# Reshaping a minibinder against a Chlorobiales J domain-containing protein

Our starting design was a 63-residue helical minibinder that could not be placed with any confidence on its target, a J domain-containing protein from Chlorobiales.

The starting binder: MDEAKRREIRHLRRNYIFTMEQLAAMLRAAEEDGDSDEDREELMEMARDYTRFFLRLLRRILR

The target: MSQKNYYDLFGLSEKLNIDAKDLQKRFYALSKAVHPDFHQTATGAEQAASLDASSELNQAFLTLKDRDKRLTYVITQYLGDLTDAEKKQTPPELLMQLMEIREKLEAFKHGKDDALKSDLAGDSDALQHTQRSIDQAIDDLMTKFDATEAPDAKRQTLAEIRKLMLRKNYLRSLITTIQTELNPSEL

Backbone model:
Amino acid sequence: MSQKNYYDLFGLSEKLNIDAKDLQKRFYALSKAVHPDFHQTATGAEQAASLDASSELNQAFLTLKDRDKRLTYVITQYLGDLTDAEKKQTPPELLMQLMEIREKLEAFKHGKDDALKSDLAGDSDALQHTQRSIDQAIDDLMTKFDATEAPDAKRQTLAEIRKLMLRKNYLRSLITTIQTELNPSEL
Amino acid sequence: MDEAKRREIRHLRRNYIFTMEQLAAMLRAAEEDGDSDEDREELMEMARDYTRFFLRLLRRILR
């Protein structure tokens, strides 16, 4: 029982839905409290501890304020990390769509046909729509998590969110690939 | 000025910049989302208060 998690630092319940304004107010109050002036008679050891606490507070704030970083943080606490190989696997449900888009991209590379460009732009738009649907599903599961008390049910809900986040990340990578081929730009 | 005071100034500056960047980001989001004038004013007051805190601490260090 040695470390406090990031929620404990802010005195927050472990909810996936956080009020951003409340988090900011808590961060503001704590940032003043951990500052050296609060410890102006402090020893060198106490000053070092204050600097460490300030750095941890800033990291915790950046993690909890960002929805996807917050989700990753909580998922890691309950389920642990995935290996790099597990993170890079193509979701099986996307294999046929990937193959179709790859064929179009190869054809586009060989003959930059305007009709094929339009078709690929439509594919990109459809993938973006799928991303928005995934985000809505993640939002719904976040609310389900916040209403769940049983630890096994919490783990199951987080596993569903993790699967969706991996799928979202793959779609984002695919969309970037399409957009790069359609609109080549310099670094 | 001794090294402990230099370290204290670097720490104070880092925290001030970090906190003000977060408040600025929230103000931009509040304007884009059409938040109430009261909510935006609350964030502005936090920024003013933190600036007063920063200046008070800086004056103490430089004495």

Every structure and effect here was predicted by a model, and none was checked at the bench. In each round, a script mutated the best binder so far, which we will call the parent. Mutated residues always belong to the binder.

## Round 1: Asn15→Gln and Leu57→Lys

Asn15 lay in the binder's first helix and Leu57 in its second, and neither had contacts we could trust. With both mutations, predicted affinity increased, and this design became the parent. Gln15 hydrogen-bonded to the target's Asn58, while Lys57 rested on target His35 and formed a salt bridge with Asp37. Longer reach and complementary charge may both have helped, but we cannot separate them.

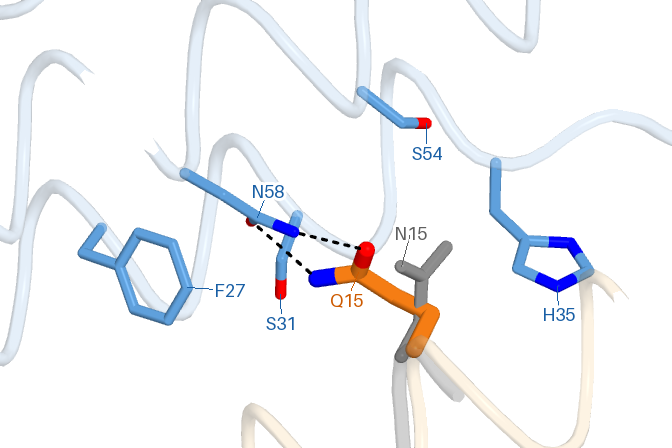
Asn15→Gln near target Ser31, Ser54 and Asn58, with the old side chain gray, the new one orange and target residues blue. Dashes in these pictures mark polar contacts in a single prediction; some don't hold up in repeat predictions, and the text doesn't count them.

## Round 2: Arg60→Gln

Arg60, late in the second helix, had no lasting contact with the target. Glutamine left predicted affinity essentially unchanged, and the parent stayed. Gln60 only grazed target His39, so there was probably little to gain or lose.

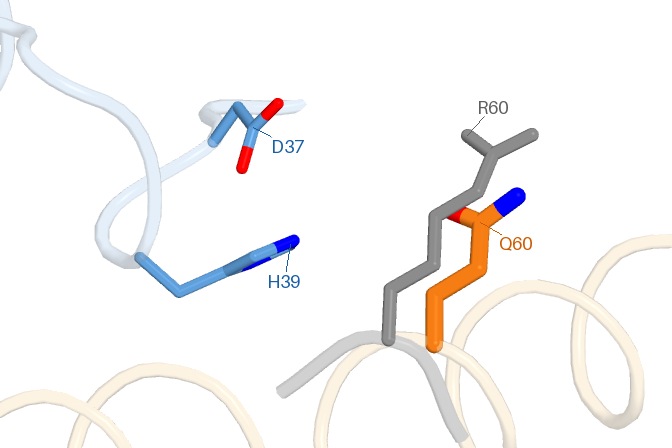
Arg60→Gln beside target Asp37 and His39.

## Round 3: Glu8→Met, Gln22→Ala and Phe53→Leu

In the first helix, Glu8 lay against target Phe38, and Gln22 touched target Phe61 while hydrogen-bonding to Lys65. In the second, Phe53 leaned on target Lys32. The variant underperformed in silico and was dropped. All three replacements kept their packing partners, and binder Arg60 gained a salt bridge to target Asp37, but the bond to Lys65 disappeared. That loss was one plausible cause.

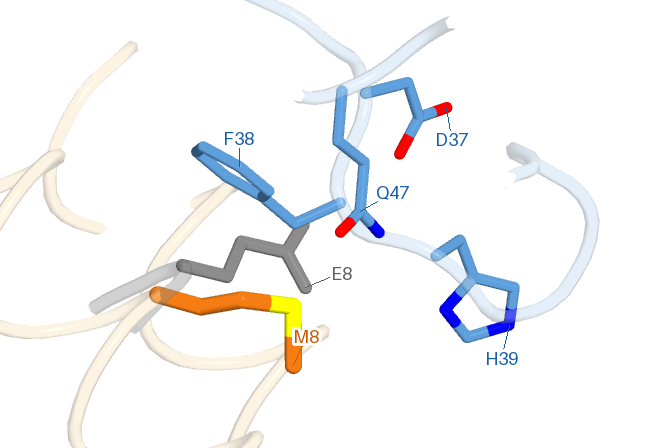
Glu8→Met near target Asp37, Phe38 and Gln47.

## Round 4: Thr19→Arg and Asp35→Asn

Thr19 in the first helix touched target Phe27, and Asp35 in the binder's loop formed a salt bridge with target Lys21. The pair was predicted to destabilize the complex severely and was discarded. No reliable placement remained. Arginine may have crowded the interface, or neutralizing the aspartate may have removed a useful attraction.

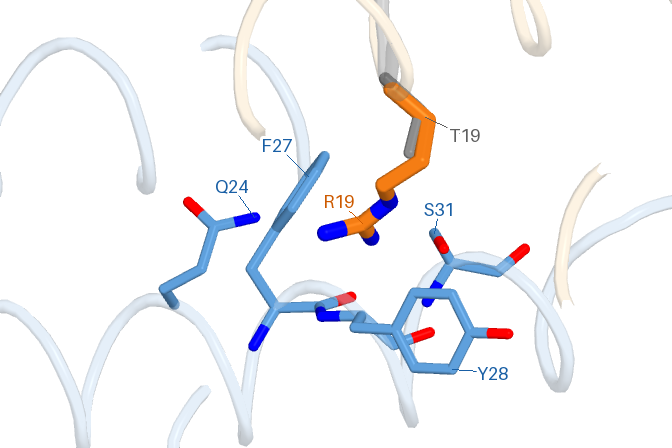
Thr19→Arg overlaid on the parent's pose, near target Phe27 and Tyr28.

## Round 5: Met26→Leu and Lys57→Asn

Met26 in the first helix contacted target Ala20 and Gln24, while Lys57 engaged target His35 and Asp37. Predicted affinity decreased, so we kept the parent. The binder's position became uncertain. Short, neutral asparagine cannot reproduce lysine's salt bridge, a possible explanation, although the branched leucine could also have contributed.

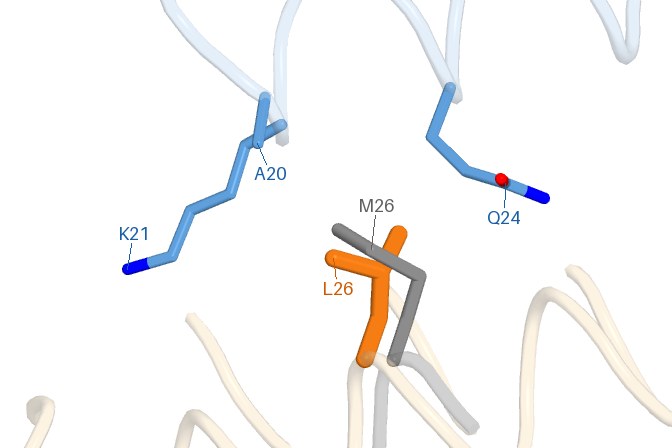
Met26→Leu beside target Ala20, Lys21 and Gln24.

## Round 6: Phe18→Met

Phe18, midway along the first helix, nestled among the target's Phe27, Asn58, Phe61 and Leu62. This single mutation was predicted to diminish binding sharply and was not kept. The model could no longer settle on an arrangement. Methionine is hydrophobic but flexible, so this largely nonpolar patch may need a broad, rigid ring.

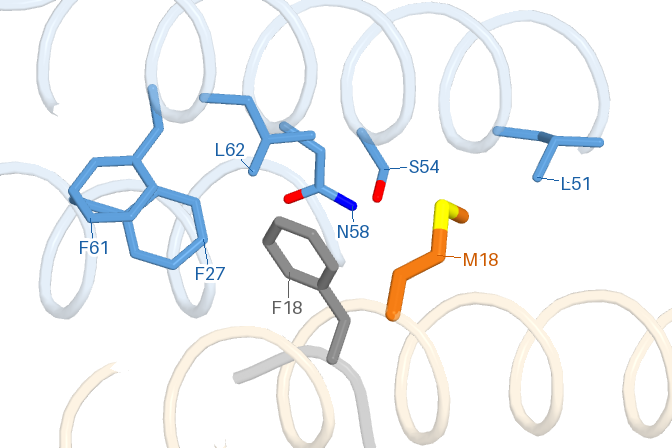
Phe18→Met among target Phe27, Asn58, Phe61 and Leu62.

## Round 7: Leu12→Phe, Tyr50→Gln and Phe53→Leu

Leu12 in the first helix touched target His35. In the second, Tyr50 lay against target Tyr28 and Lys32, with a backbone hydrogen bond to the former, and Phe53 also met that lysine. The combination underperformed badly in silico and was set aside. It had no dependable pose. Added bulk at position 12 or altered packing along the second helix might have been responsible.

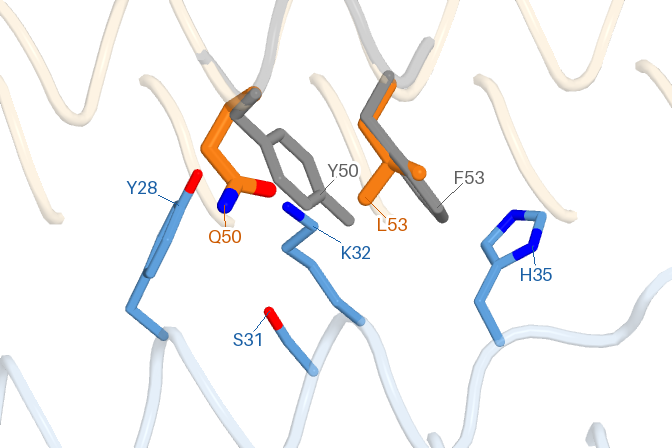
Phe53→Leu and Tyr50→Gln overlaid on the parent's pose, near target Tyr28, Lys32 and His35.

## Round 8: Phe18→Val

Here the parent's Phe18 still sat against target Phe27, Asn58, Phe61 and Leu62. With valine, predicted affinity decreased steeply, and phenylalanine stayed. The binder lost its defined placement. Valine is probably too short to fill this patch, and its branching near the backbone suits helices poorly.

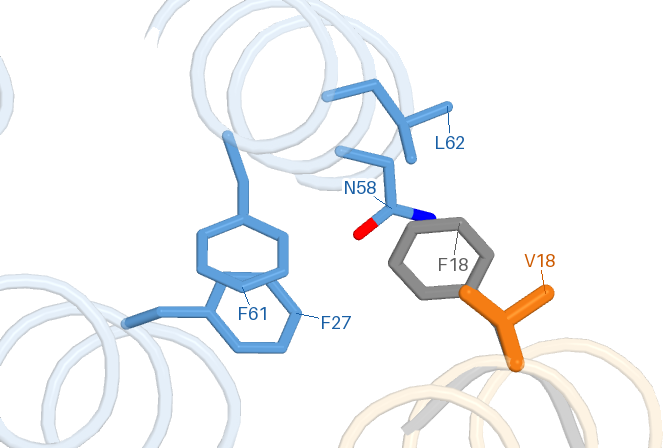
Phe18→Val overlaid on the parent's pose, among target Phe27, Asn58, Phe61 and Leu62.

## Round 9: Asp39→Glu

Early in the second helix, Asp39 met target Lys21 through both packing and a salt bridge. The variant performed about as well as the parent in silico and did not replace it. Glu39 kept the salt bridge without the packing, suggesting that charge mattered more than length.

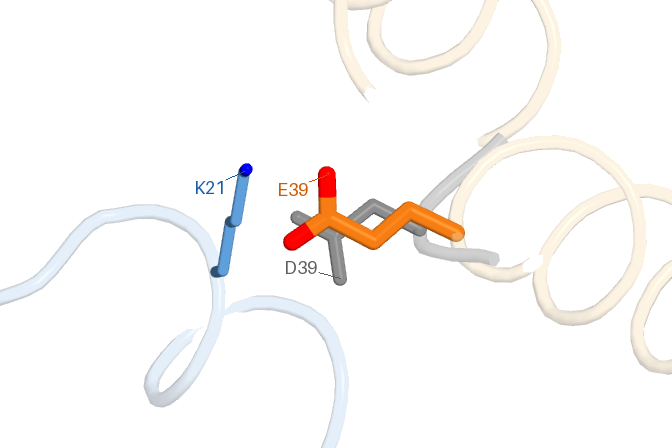
Asp39→Glu beside target Lys21.

## Round 10: Ala4→Arg, Glu8→Phe and Asp33→Asn

Along the first helix, Ala4 brushed target Gln47, Glu8 touched target Phe38, and Asp33 had no regular partner. Together, the mutations were predicted to boost binding, and all were carried forward.

Arg4 lay against target Phe38, hydrogen-bonded to the backbone of Thr41 and made a backbone hydrogen bond with Gln47. Phe8 spread across target His35, Pro36, Asp37, Phe38 and Gln47, while Asn33 remained unengaged. Elsewhere, binder Lys5 reached target Phe38, binder Arg60 paired with target Asp37, and binder Lys57 traded packing on target His35 for a hydrogen bond to the Pro36 backbone. Binder Thr19 lost touch with target Phe27. Fuller coverage of the target's loop probably helped, though no mutation was tested alone.

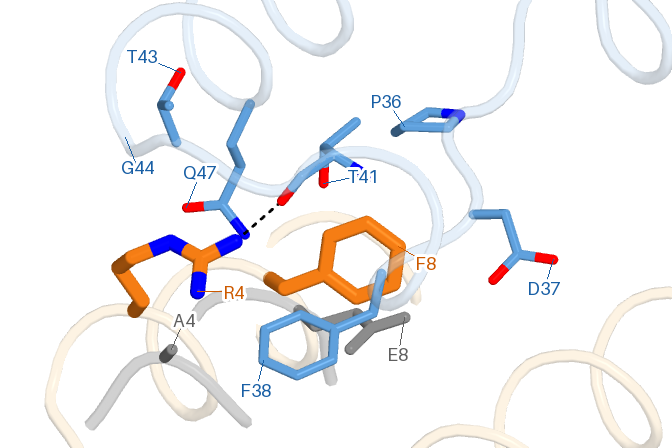
Glu8→Phe and Ala4→Arg near target Pro36, Phe38, Thr41 and Gln47.

## Round 11: Ile61→Ala

Ile61, near the end of the second helix, rested on target Phe38. The alanine variant outperformed the parent in silico and took its place. Ala61 still touched that ring, binder Lys57 gained packing against target Asp37, and binder Phe8 let go of target Gln47. Perhaps the smaller, helix-friendly side chain let the loop settle more comfortably.

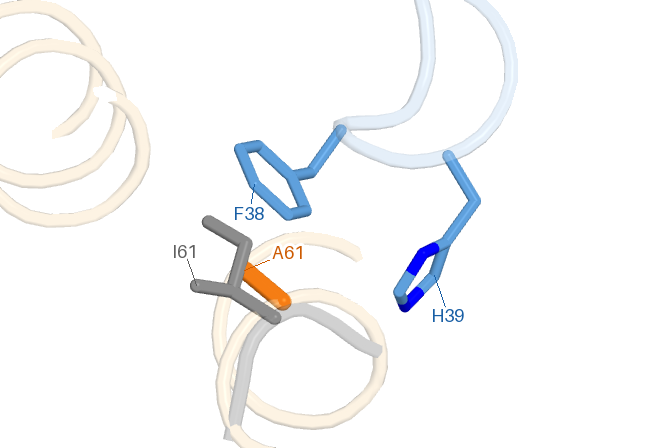
Ile61→Ala beside target Phe38 and His39.

## Round 12: Phe8→Ser, Asp35→Trp and Asp49→Phe

Phe8 covered the target's loop from His35 to Phe38, and Asp35 paired with target Lys21. Asp49, in the second helix, touched and hydrogen-bonded to target Tyr28 and formed a salt bridge with Lys32. Predicted affinity decreased dramatically, leaving the parent in place. No trustworthy complex emerged. Removing a ring from the loop contact and acidic partners from the lysines could each have hurt.

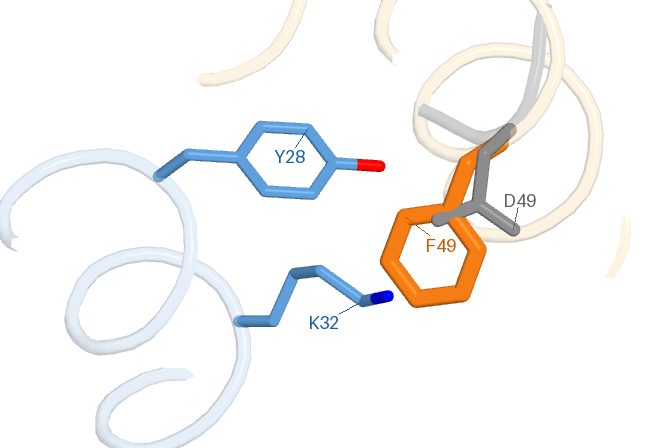
Asp49→Phe overlaid on the parent's pose, beside target Tyr28 and Lys32.

## Round 13: Met26→Ala, Tyr50→Gly and Arg60→Gln

Met26 now touched target Lys21 and Gln24, and Tyr50 lay on target Tyr28 and Lys32. Arg60 had a salt bridge to target Asp37 and a backbone hydrogen bond to His39. This set was predicted to stabilize the complex, giving us a new parent.

Ala26 still touched target Gln24, while Gly50 and Gln60 retained only the backbone hydrogen bonds, to target Tyr28 and His39 respectively. The binder's Thr19, Asp39 and Phe53 gained packing on the target's Tyr28, Lys21 and His35, in that order. Packing was lost between binder Phe18 and target Phe61, and between binder Lys57 and target Asp37. Glycine usually weakens a helix, but the smaller side chains together may have let the binder reseat.

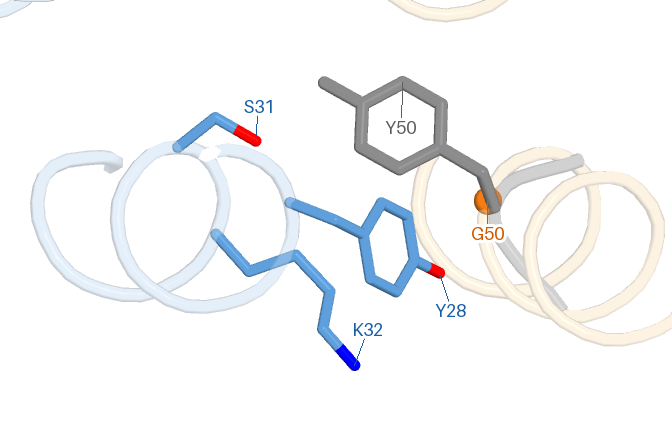
Tyr50→Gly near target Tyr28, Ser31 and Lys32.

## Round 14: His11→Tyr, Phe18→Tyr and Gly50→Leu

His11 in the first helix touched target Leu51, Phe18 met target Phe27, Asn58 and Leu62, and Gly50 had its backbone bond to target Tyr28. In silico, the variant underperformed by a wide margin and was dropped. Its placement was unresolved. A buried hydroxyl at position 18, or crowding at 11 or 50, might explain why.

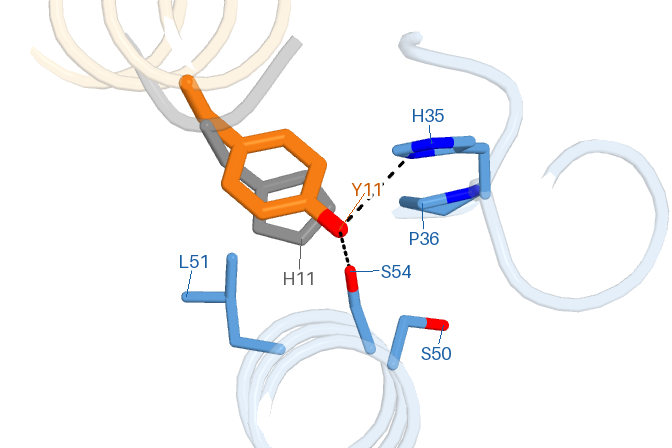
His11→Tyr near target His35, Leu51 and Ser54.

## Round 15: Phe18→His, Thr19→Gln and Leu43→Tyr

Phe18 occupied the same patch, Thr19 leaned on target Tyr28, and Leu43 in the second helix skimmed target Gln24. These mutations were predicted to diminish binding greatly, and none was kept. The binder could not be positioned reliably. Polar histidine may suit that patch poorly, consistent with the other replacements of Phe18, but its effect was not isolated.

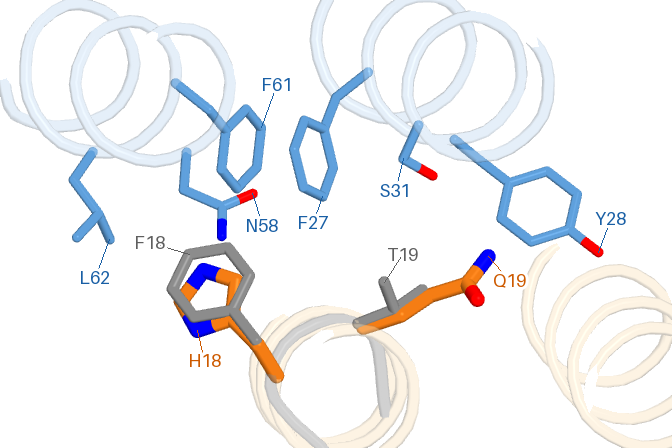
Phe18→His and Thr19→Gln overlaid on the parent's pose, near target Phe27, Tyr28, Asn58 and Leu62.

## Round 16: Leu58→Val

Leu58 in the second helix made no persistent target contact. Predicted affinity held about level, and the parent remained. Val58 was likewise unengaged. Binder His11 gained target His35, binder Phe8 lost target His35 and Pro36, and binder Arg7 lost its hydrogen bond to target Gln47. These shifts did not readily explain the unchanged result.

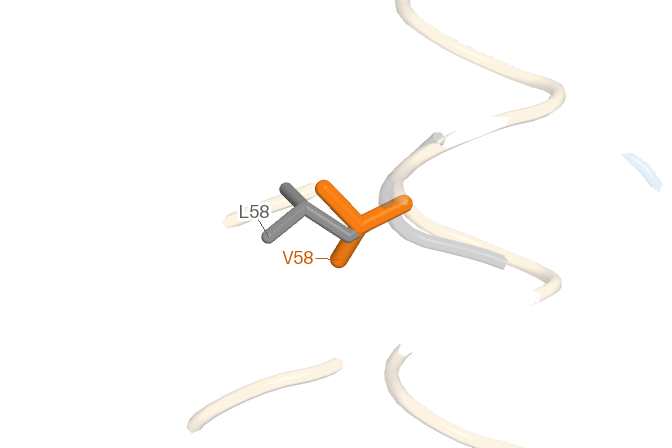
Leu58→Val, with no target residue close enough to draw.

## Round 17: Arg13→Ile and Arg56→Glu

Neither arginine, one in each helix, consistently reached the target. The mutations were predicted to leave binding much the same and were not adopted. Binder Gln15 gained a hydrogen bond to target Ser31, but both new side chains stayed out of the interface, which probably explains the tolerance.

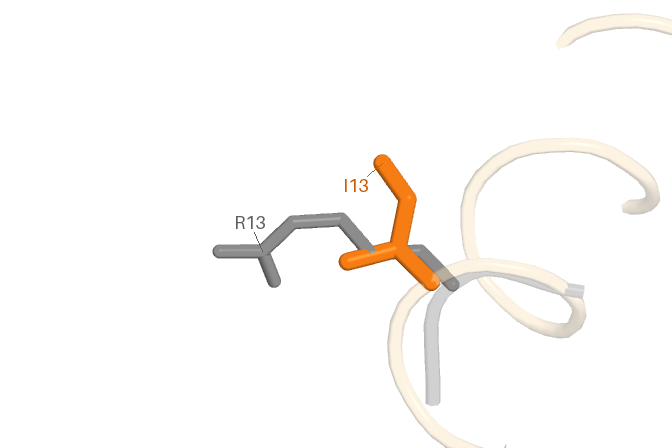
Arg13→Ile, with no target residue near enough to show.

## Round 18: Phe8→Ala, His11→Trp and Asp39→Gln

Phe8 covered target His35 through Phe38, His11 touched target Leu51, and Asp39 packed and paired with target Lys21. Predicted affinity decreased sharply, and the parent stood.

Ala8 reached only target Phe38, and Gln39 touched target Lys21 without a salt bridge. Trp11 spread over target His35, Pro36, Phe38, Leu51 and Ser54, and binder Gln15 gained a hydrogen bond to that serine. However, binder Arg4 and Lys5 both left target Phe38, and the arginine lost its backbone bond to target Gln47. The tryptophan's contacts apparently could not make up for the losses.

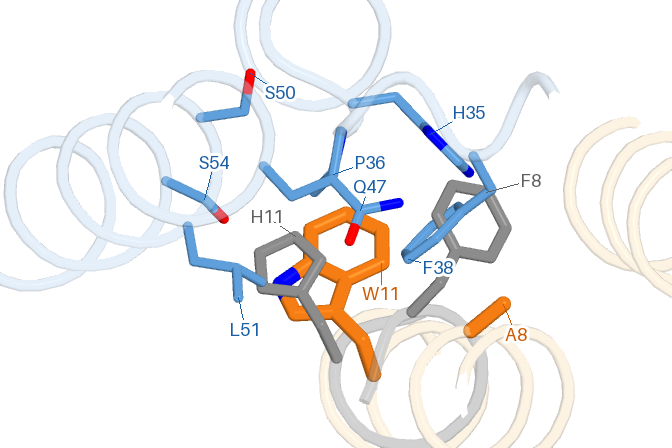
His11→Trp and Phe8→Ala near target His35, Pro36, Phe38 and Leu51.

## What this target wants from a binder

The best design came from round 13 and far outperformed the start in silico. It carried Ala4→Arg, Glu8→Phe, Asn15→Gln, Met26→Ala, Asp33→Asn, Tyr50→Gly, Leu57→Lys, Arg60→Gln and Ile61→Ala.

Its sequence: MDERKRRFIRHLRRQYIFTMEQLAAALRAAEENGDSDEDREELMEMARDGTRFFLRKLRQALR

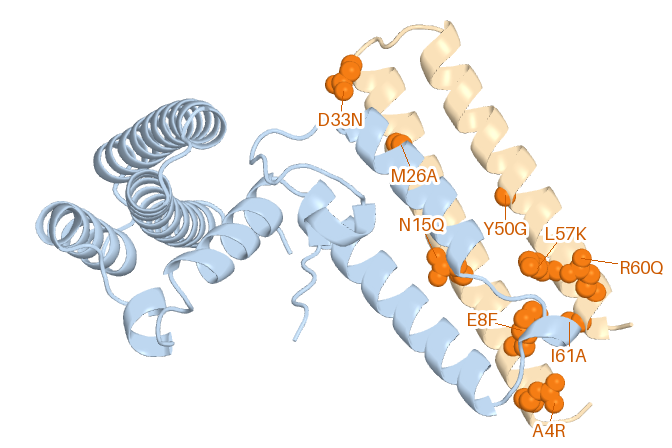
The whole final complex, with the target pale blue, the binder pale orange and side chains that differ from the start as orange spheres.

So what should we take away? Most clearly, the predictions favored phenylalanine at binder position 18, against target Phe27, Asn58 and Leu62. They also favored covering the target's His35–Phe38 loop with a ring at position 8, arginine at 4 and a small alanine at 61, though only the alanine was tested alone.

Around those contacts, the favored binder offered glutamines at 15 and 22 to hydrogen-bond with target Asn58 and Lys65. It placed acidic side chains at 35, 39, 42 and 49 opposite target Lys21, Lys25 and Lys32, and lysine at 57 opposite target Asp37. Small residues at 26 and 50 were favored as part of a combined change, while positions 13, 56 and 58 tolerated the substitutions tried.

The predictions argued against a flexible or smaller side chain at 18. Less directly, because those mutations came in groups, they also argued against making that position polar, removing the ring at 8, or neutralizing the charges that paired with the target.